# Side-chain replacements in a nanobody against a bacterial sulfurtransferase

The nanobody covers a mostly helical surface of a sulfurtransferase from a Piscirickettsiaceae bacterium, where nonpolar side chains lie among charged and polar ones. All structures and binding outcomes described here are computational estimates, and none has been measured.

Target sequence, possibly one domain of the protein: MDISEIELDEYGFMKNHLQWSKAIGQALAKKDEIELTQAHWDIILFMQAYYDQYNHQPNARLFGQAIKKSLGAEKGSSIYLYKLFPDGPLKLANKYAGLPIPPSCI

Starting nanobody: QVQLVESGGGLVQAGGSLRLSCVVSGSTVSDNSFGWYRQAPGKQRELVAAILKSGRTFYVDSVKGRFTISKDNAKKTVYLQMNSLKPEDTADYFCNLLAPPGGEEPVWGQGTQVTVSS

In silico complex, binder last:
């Protein structure tokens, strides 16, 4: 996937999330040297479903709590999420989901 | 409280097809996003397909082109059409909400077993 044609904001996040595809998410993660596994996709798709349903992102505390309710306590734990997304789970999950940078991450 | 009841599993030979059903009660299909998950013995439950509230769908690479997720709002049912089944698709299949409202716990049904023989 050539992402050079995708408009990114100053933080490297997609400007138009309607252009998102799984291949674009993989390409964004590859630029961060993260290889997306099924465990990553569970969290990324959760974030997309959340944004589709509520039209905003949770803050970092609510992010883990919402994942616990959706995917179980282990997957919502800080240790699990930071292992998948070392630079910040809320930030990176939204980046690879093609969603706007969460305000709490600026 | 939302309840989800899976059905449609069974034993099938490789190359065969099955259609799984997930009947939703206590809420509407049109107001929620849903996923089909599977869990093989000794492995963690994994998402295989999702359908968002907006109708957008997603598939893991191992099932893309073979599985189709869909919904029928009037029947309050989410479907998983599984074609070209392989032995590695053998698992218990579950449906659930992707981003449940601020409720307490995830609501998992009993699932439906799919066994694909070679």
């Amino acid at each position: 996937m050539d992402i050079s044609e995708i408009e990114l904001d100053e933080y490297g996040f997609m400007k138009n999330h309607l252009q998102w595809s799984k291949a674009i998410g993989q390409a964004l993660a590859k630029k961060d040297e993260i290889e997306l596994t099924q465990a990553h996709w569970d969290i990324i798709l959760f974030m997309q479903a959340y944004y589709d349903q509520y039209n905003h992102q949770p803050n970092a505390r609510l992010f883990g709590q919402a994942i616990k309710k959706s995917l179980g306590a282990e997957k919502g734990s800080s240790i699990y999420l930071y292992k998948l997304f070392p630079d910040g789970p809320l930030k990176l999950a939204n980046k690879y989901a093609g969603l706007p940078i969460p305000p709490s991450c600026i | 409280q939302v309840q989800l009841v899976e059905s449609g599993g069974g034993l099938v030979q490789a190359g065969g097809s099955l259609r799984l059903s997930c009947v939703v009660s206590g809420s509407t299909v049109s107001d929620n996003s849903f996923g089909w998950y599977r869990q093989a013995p000794g492995k963690q439950r994994e998402l295989v397909a999702a359908i968002l509230k907006s109708g957008r769908t997603f598939y893991v690479d191992s099932v893309k082109g073979r599985f189709t997720i869909s919904k029928d709002n009037a029947k309050k049912t989410v479907y998983l059409q599984m074609n070209s089944l392989k032995p590695e698709d053998t698992a218990d299949y579950f449906c659930n909400l992707l981003a449940p409202p601020g409720g307490e716990e995830p609501v998992w049904g009993q699932g439906t077993q799919v066994t694909v023989s070679s």

Residues are numbered sequentially along each chain, not by an antibody scheme. In the starting model, the nanobody's CDR2 loop and adjoining framework meet target Leu45, Ala49 and Asp52 and reach Trp20 and Lys22. Its CDR3 loop runs across target Ala49, Tyr50 and Gln53 to Lys69 and Ser70. Each mutant is made from the current lead, initially the starting nanobody, and compared with it.

## 1. S54T and R56N

The CDR2 replacements S54T and R56N are predicted to weaken binding greatly, and the starting nanobody remains the lead. Binder Ser54 hydrogen-bonds to target Asp52 through both backbone and side chain, while Arg56 reaches the backbone of target Trp20. Threonine may crowd the first contact and asparagine may be too short for the second, but the mutant cannot be placed reliably enough to tell.

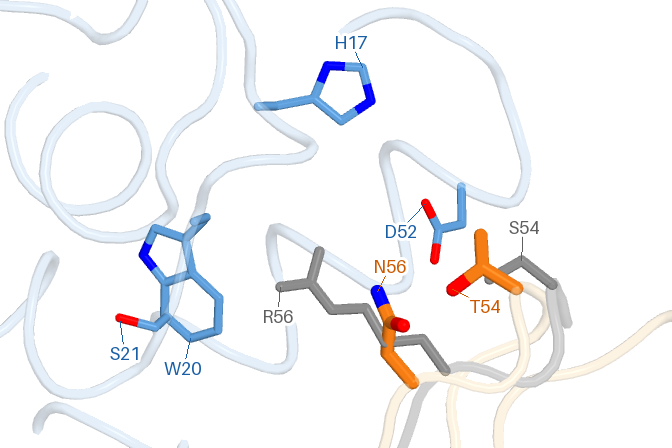
S54T and R56N near target Trp20 and Asp52, with old side chains in gray, new ones in orange and target residues in blue. Dashes in these pictures mark polar contacts in a single prediction; the text goes by what most predictions agree on, which may be fewer bonds.

## 2. A99R and P101V

With A99R and P101V in CDR3, predicted affinity decreases, so neither is kept. Binder Ala99 lies against target Ala49 and Tyr50, with a backbone hydrogen bond to Gln53, whereas Pro101 only grazes target Tyr54. The mutant's binding geometry is uncertain. A long, charged arginine plausibly suits this nonpolar spot poorly, although losing the proline could also alter the loop.

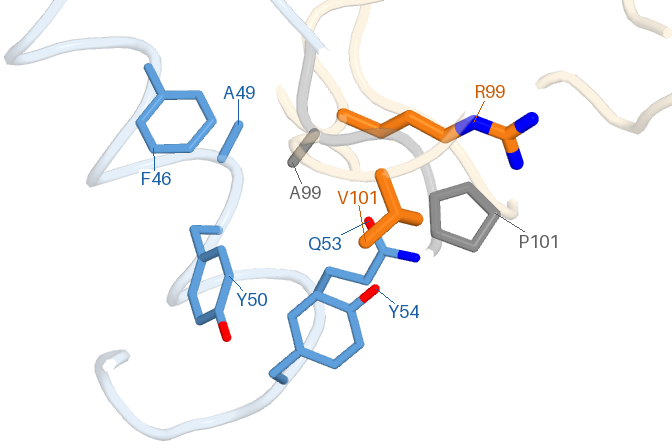
A99R and P101V beside target Phe46, Ala49, Tyr50, Gln53 and Tyr54.

## 3. F58Y and G103Y

Combining F58Y in CDR2 with G103Y in CDR3 is expected to enhance affinity, and this mutant becomes the current lead. Binder Tyr58 preserves the phenylalanine's contact with target Leu45 and adds a hydrogen bond to Gln38. Tyr103 loses the glycine's backbone bond to target Lys69, but binder Gly102 forms one instead. Binder Pro100 also meets Lys69, and the backbone of Asp31 bonds to target Gln53.

Tyrosine at 58 appears suited to a boundary between nonpolar and polar surface, although the gain belongs to the pair.

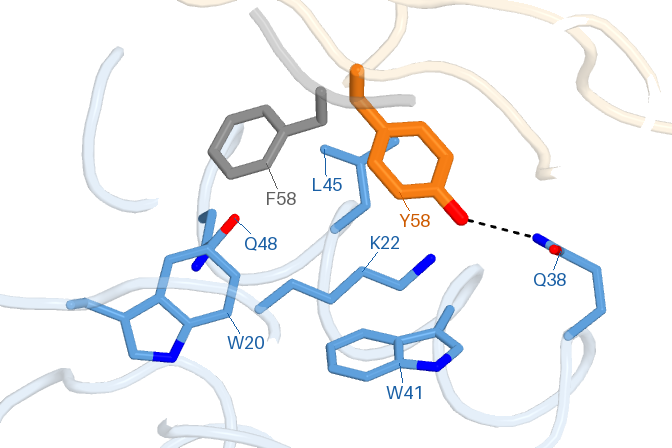
F58Y among target Trp20, Lys22, Gln38, Trp41, Leu45 and Gln48.

## 4. A99V and E105G

The modelled interaction gets stronger with A99V and E105G in CDR3, and both are carried forward. Binder Ala99, in the lead, contacts target Ala49 and Tyr50 and makes a backbone hydrogen bond to Tyr54. Val99 keeps the nonpolar contacts and exchanges that bond for packing against Tyr54. Position 105 only brushes target Lys69 before and after, and binder Asn32 loses a hydrogen bond to target Gln53.

Valine's extra methyl groups may fill the nonpolar site better, though glycine could contribute by freeing the loop.

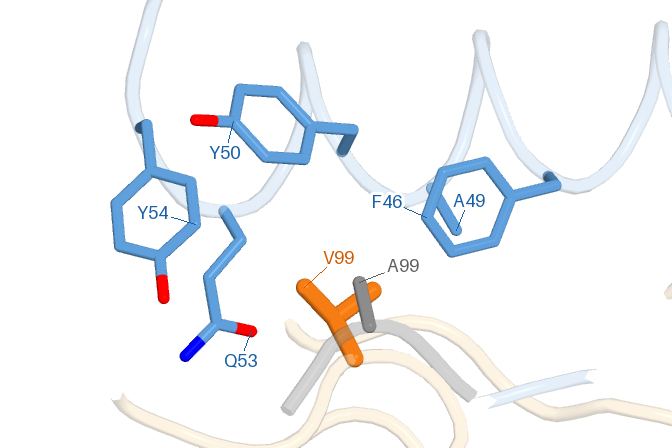
A99V beside target Phe46, Ala49, Tyr50, Gln53 and Tyr54.

## 5. L52I and Y58L

L52I and Y58L, both in CDR2, are expected to reduce affinity sharply and are discarded. Binder Leu52 touches target Ala49 and Asp52, while isoleucine here retains only Ala49. Leu58 still meets target Leu45 but cannot make the tyrosine's hydrogen bond, which in this model of the lead goes to Gln48. Binder Gly102 and Tyr103 also lose backbone bonds to target Lys69. Despite some new contacts elsewhere, preserving hydrophobicity at these positions appears insufficient.

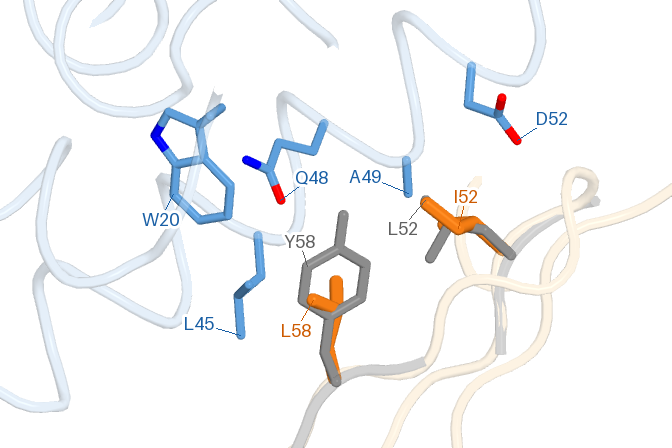
L52I and Y58L near target Trp20, Leu45, Gln48, Ala49 and Asp52.

## 6. L52W and V99Y

Introducing L52W in CDR2 and V99Y in CDR3 is predicted to be strongly deleterious, leaving the lead unchanged. Binder Trp52 extends the leucine's contacts to target Leu45 and Gln48 and bonds to the Gln48 backbone. Tyr99 keeps target Ala49 but trades Tyr50 and Tyr54 for Phe46 and Ser70. Meanwhile, binder Pro100 leaves target Lys69 and Ser70, and Gly102 loses its bond to Lys69. The large rings may gain local contact at the cost of displacing CDR3.

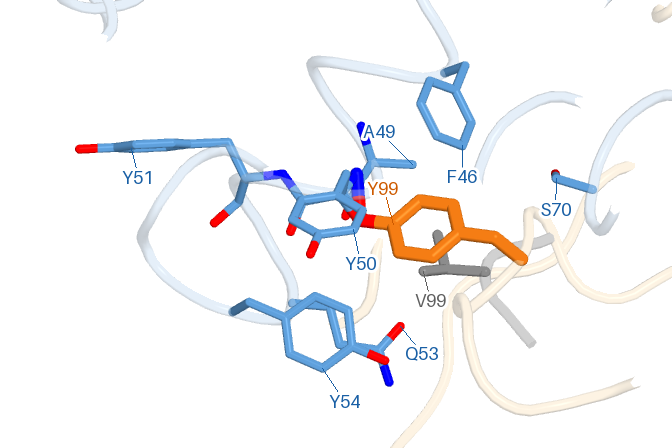
V99Y with target Phe46, Ala49, Tyr50, Tyr54 and Ser70.

## 7. D31L

The CDR1 replacement D31L is predicted to be neutral and is not adopted. Binder Asp31 makes a backbone hydrogen bond to target Gln53, which leucine only skims. Binder Val99 shifts its contact from target Tyr54 to Gln53, and Tyr103 loses its bond to Lys69. Tolerance of so different a side chain suggests that position 31 is peripheral.

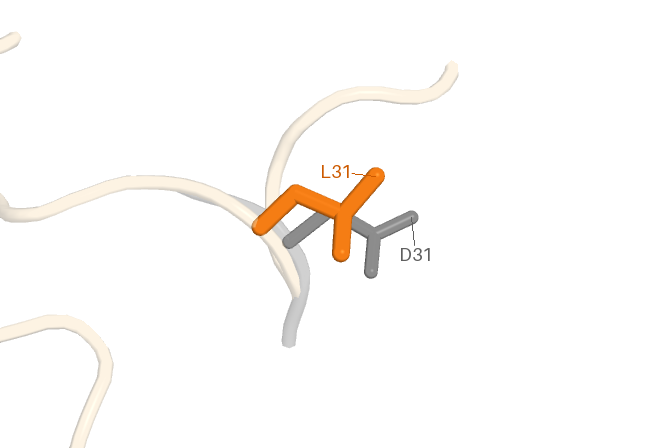
D31L, with no target residue close enough to be drawn.

## 8. L98D

Predicted affinity falls steeply with L98D in CDR3, so leucine stays. Binder Leu98 rests against target Ala49 and makes a backbone hydrogen bond to Ser70. No dependable binding arrangement emerges for the mutant. Aspartate probably removes useful hydrophobic contact and brings a charge to a surface that cannot compensate for its lost water.

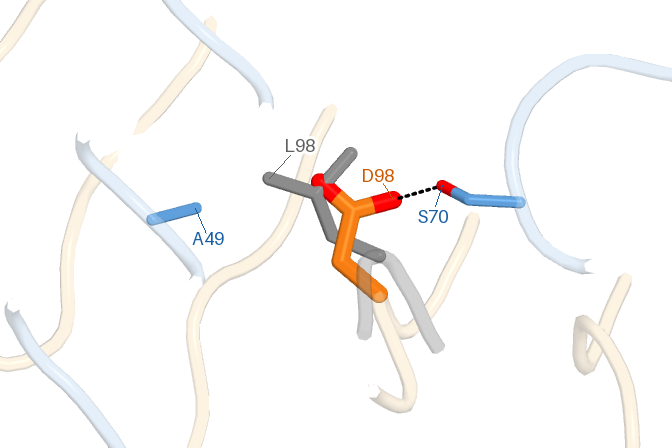
L98D beside target Ala49 and Ser70.

## 9. Y58F and V99A

Y58F and V99A restore the starting residues at these CDR2 and CDR3 positions and are predicted to weaken binding substantially. Binder Phe58 contacts target Lys22, Trp41 and Leu45 but lacks the tyrosine's bond to Gln48. Ala99 keeps target Ala49 and Tyr50, with a backbone hydrogen bond in place of valine's packing against Tyr54. The lead is retained, and the result suggests that the hydroxyl, the larger nonpolar side chain or both are useful.

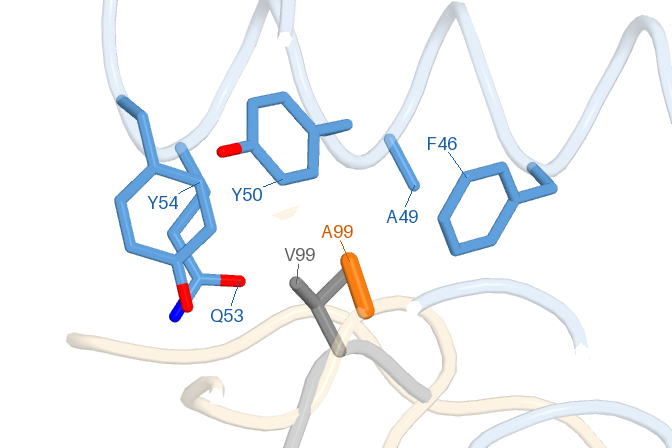
V99A near target Phe46, Ala49, Tyr50, Gln53 and Tyr54.

## 10. P100S

P100S in CDR3 is predicted to be beneficial and gives the new lead. Binder Pro100 lies against target Lys69 and Ser70, whereas serine keeps the Ser70 contact and adds a backbone hydrogen bond to it. Unlike proline, serine has a backbone NH and more conformational freedom, which may let the loop settle better.

Binder Val99 now reaches target Phe46, Ala50 meets Leu45, and Arg56 bonds to the Trp20 backbone. Predicted affinity increases even though binder Asp61 loses its salt bridge to target Lys22, and Gly102 and Tyr103 lose their bonds to Lys69.

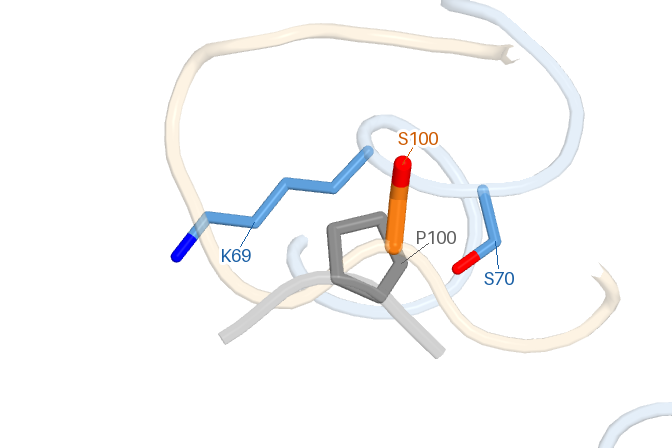
P100S beside target Lys69 and Ser70.

## 11. S33P and S54G

With S33P in CDR1 and S54G in CDR2, the modelled interaction gets much weaker, and both are dropped. Binder Pro33 presses against target Ala49, which serine touches only lightly. Gly54 keeps the backbone bond to target Asp52 but has no hydroxyl for the side-chain bond. Binder Leu47 and Ala50 leave target Leu45, and Leu52 leaves Asp52. New contacts with target Gln38 and Glu74 apparently cannot offset this loosening around CDR2.

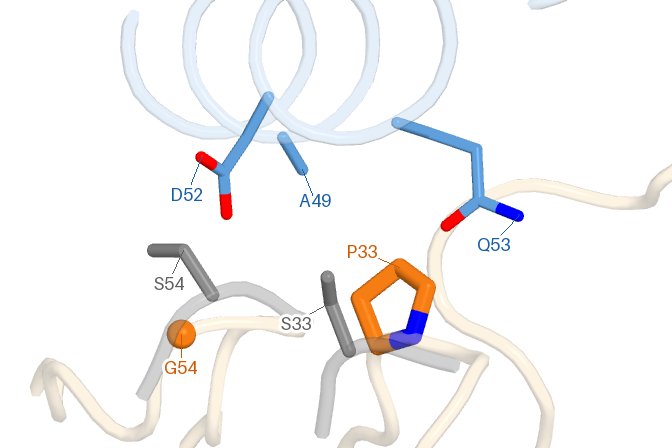
S33P and S54G near target Ala49, Asp52 and Gln53.

## 12. A50M and G102P

A50M in CDR2 and G102P in CDR3 are expected to reduce affinity markedly, so the lead stands. Binder Met50 contacts target Leu45, as alanine does, while Pro102 gives up glycine's faint contact with target Lys69. Binder Leu98 loses target Leu45, Val99 loses Phe46, and Pro106 loses Leu71 while gaining Lys69. Either methionine's bulk or proline's rigidity could be shifting CDR3 away from these nonpolar residues.

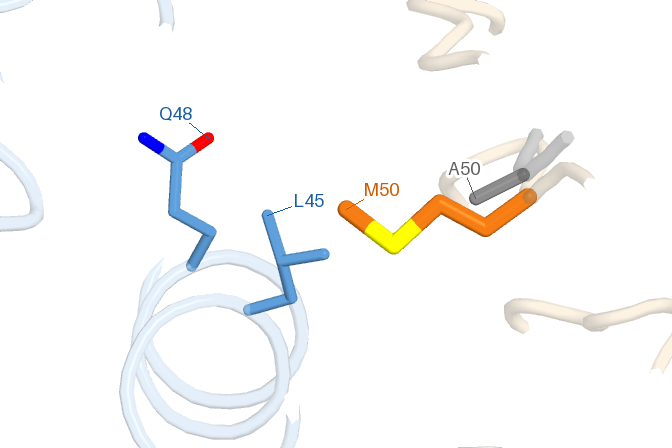
A50M beside target Leu45 and Gln48.

## 13. S33N

The single CDR1 replacement S33N is predicted to weaken binding greatly and is rejected. Binder Ser33 makes only glancing contact with target Ala49, Asp52 and Gln53. Asparagine fits against Ala49 and hydrogen-bonds to its backbone and to Gln53. Binder Asp61 and Gly102 regain their links to the target lysines, but Lys53 loses target Gln53, Arg56 loses Trp20, and Pro106 loses Gly72.

These exchanges do not readily explain so large a decrease. A bigger side chain at 33 may disturb the seating of neighboring loops.

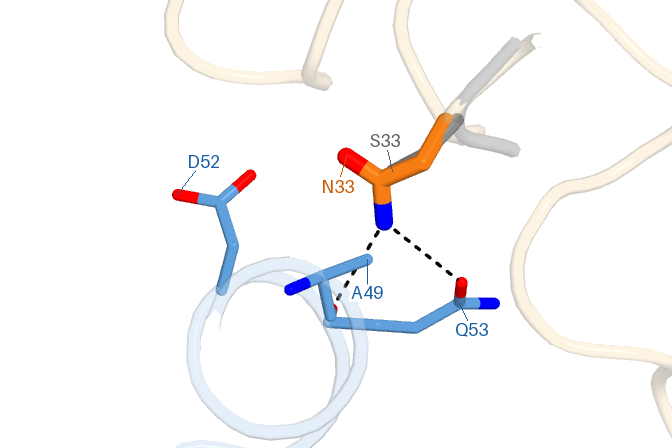
S33N beside target Ala49, Asp52 and Gln53.

## 14. L52N and P106Y

Predicted affinity decreases sharply with L52N in CDR2 and P106Y in CDR3, and neither is retained. Binder Asn52 keeps the leucine's contact with target Ala49 but loses Asp52. Pro106 lies along target Ser70, Leu71 and Gly72, whereas tyrosine meets Lys69 and Ser70. The bonds from binder Ser100 to target Ser70 and from Arg56 to Trp20 disappear, while contacts form with Gln38 and Gln53. Added polarity at 52 or a poorer fit at 106 could be responsible.

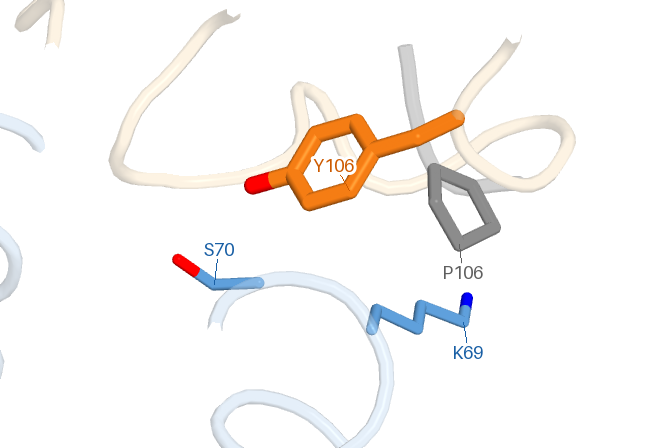
P106Y near target Lys69 and Ser70, with the old binder superimposed on the new pose.

## 15. D31E and G105F

Pairing D31E in CDR1 with G105F in CDR3 is predicted to be deleterious, and the lead is unchanged. Binder residue 31 has only marginal contact with target Gln53 in either form. Phe105 lies against target Lys69 and Ser70, where glycine merely brushes Lys69. However, binder Pro106 loses target Ser70 and Leu71, and Ala50 loses Leu45, despite gains at Lys22, Gln38 and Gln48. The ring may displace its proline neighbor, although its effect is not isolated.

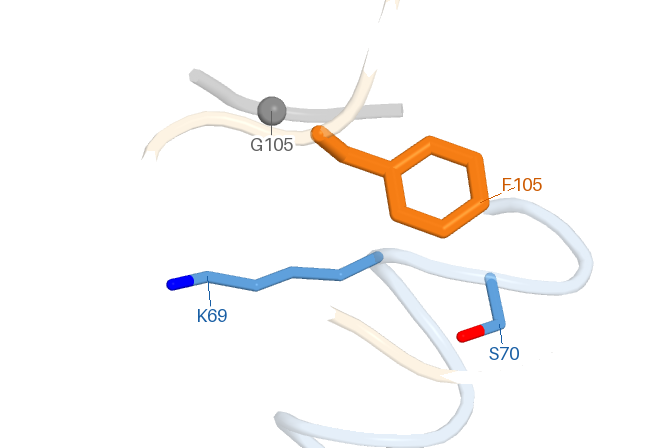
G105F near target Lys69 and Ser70, with the old binder overlaid on the new pose.

## 16. V99A and G105E

Reversing the replacements of mutant 4, V99A and G105E are expected to reduce affinity greatly, so Val99 and Gly105 stay. Binder Ala99 keeps target Ala49 and Tyr50 and gains a backbone bond to Tyr54, but loses Phe46. Glu105 forms a salt bridge with target Lys69, while binder Pro106 loses target Ser70, Lys53 loses Gln53, and Arg56 loses Trp20. The salt bridge and other new polar contacts apparently do not repay these losses. Mutant 9 shares V99A, which supports a role for valine without isolating it.

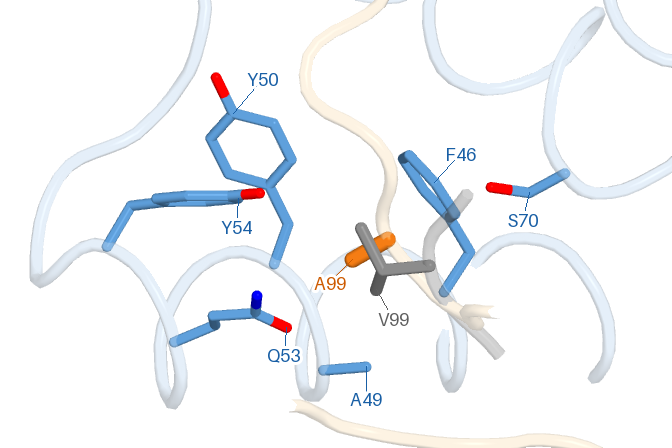
V99A among target Phe46, Ala49, Tyr50, Gln53, Tyr54 and Ser70.

## 17. L52I

On its own, L52I in CDR2 is predicted to weaken binding, and leucine is kept. Both side chains touch target Ala49 and Asp52, and the mutant even restores the salt bridge between binder Asp61 and target Lys22. The contacts therefore do not explain the decrease. Isoleucine branches closer to the backbone and may fit less comfortably.

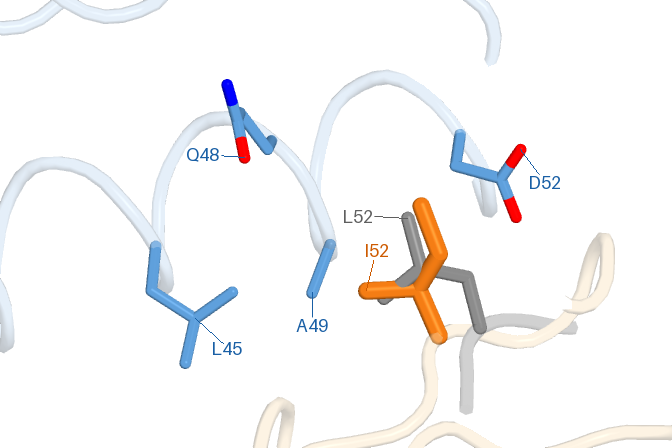
L52I beside target Leu45, Gln48, Ala49 and Asp52.

## The resulting nanobody

The best design is mutant 10, carrying F58Y, A99V, P100S, G103Y and E105G. Its predicted affinity is far higher than that of the starting nanobody, and its interface is modelled with confidence.

Final nanobody: QVQLVESGGGLVQAGGSLRLSCVVSGSTVSDNSFGWYRQAPGKQRELVAAILKSGRTYYVDSVKGRFTISKDNAKKTVYLQMNSLKPEDTADYFCNLLVSPGYEGPVWGQGTQVTVSS

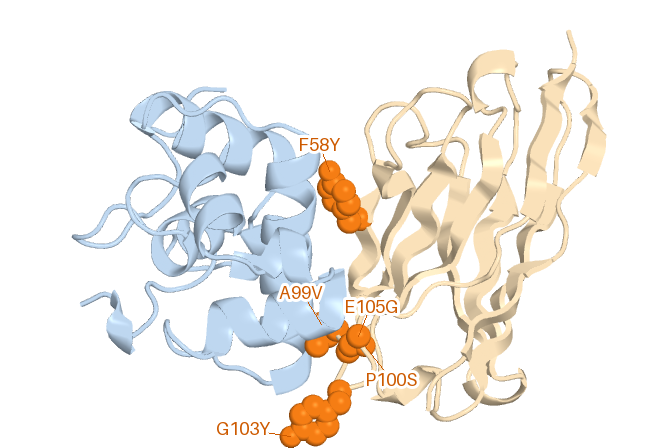
The final complex, with the target in pale blue, the binder in pale orange and side chains that differ from the start as orange spheres.

## What the target favors

The predictions favor closely fitted aliphatic side chains over target Leu45, Phe46, Ala49 and Tyr50, supplied by binder Leu47, Ala50, Leu52, Leu98 and Val99. The single replacements at 52 and 98 both support leucine, while support for valine at 99 comes from paired replacements.

Around this patch, the models favor binder Ser54 and the Lys53 backbone bonding to target Asp52, with Arg56 reaching the Trp20 backbone. Tyrosine appears preferable at 58, although its partners vary between models and it finally rests against target Trp20. Along target Ser70 to Gly72, the favored arrangement is a backbone hydrogen bond from binder Ser100 and compact packing by Pro106. Position 31 appears tolerant, and Tyr103 has no demonstrated benefit of its own.

The predictions argue against charge at binder position 98 and against enlarging Ser33. Less directly, they disfavor arginine or tyrosine at 99, replacing Ser54, and added bulk at 50, 52, 105 or 106. Extra hydrogen bonds or salt bridges to target Lys22 and Lys69 do not reliably raise predicted affinity and appear less valuable than preserving the central fit.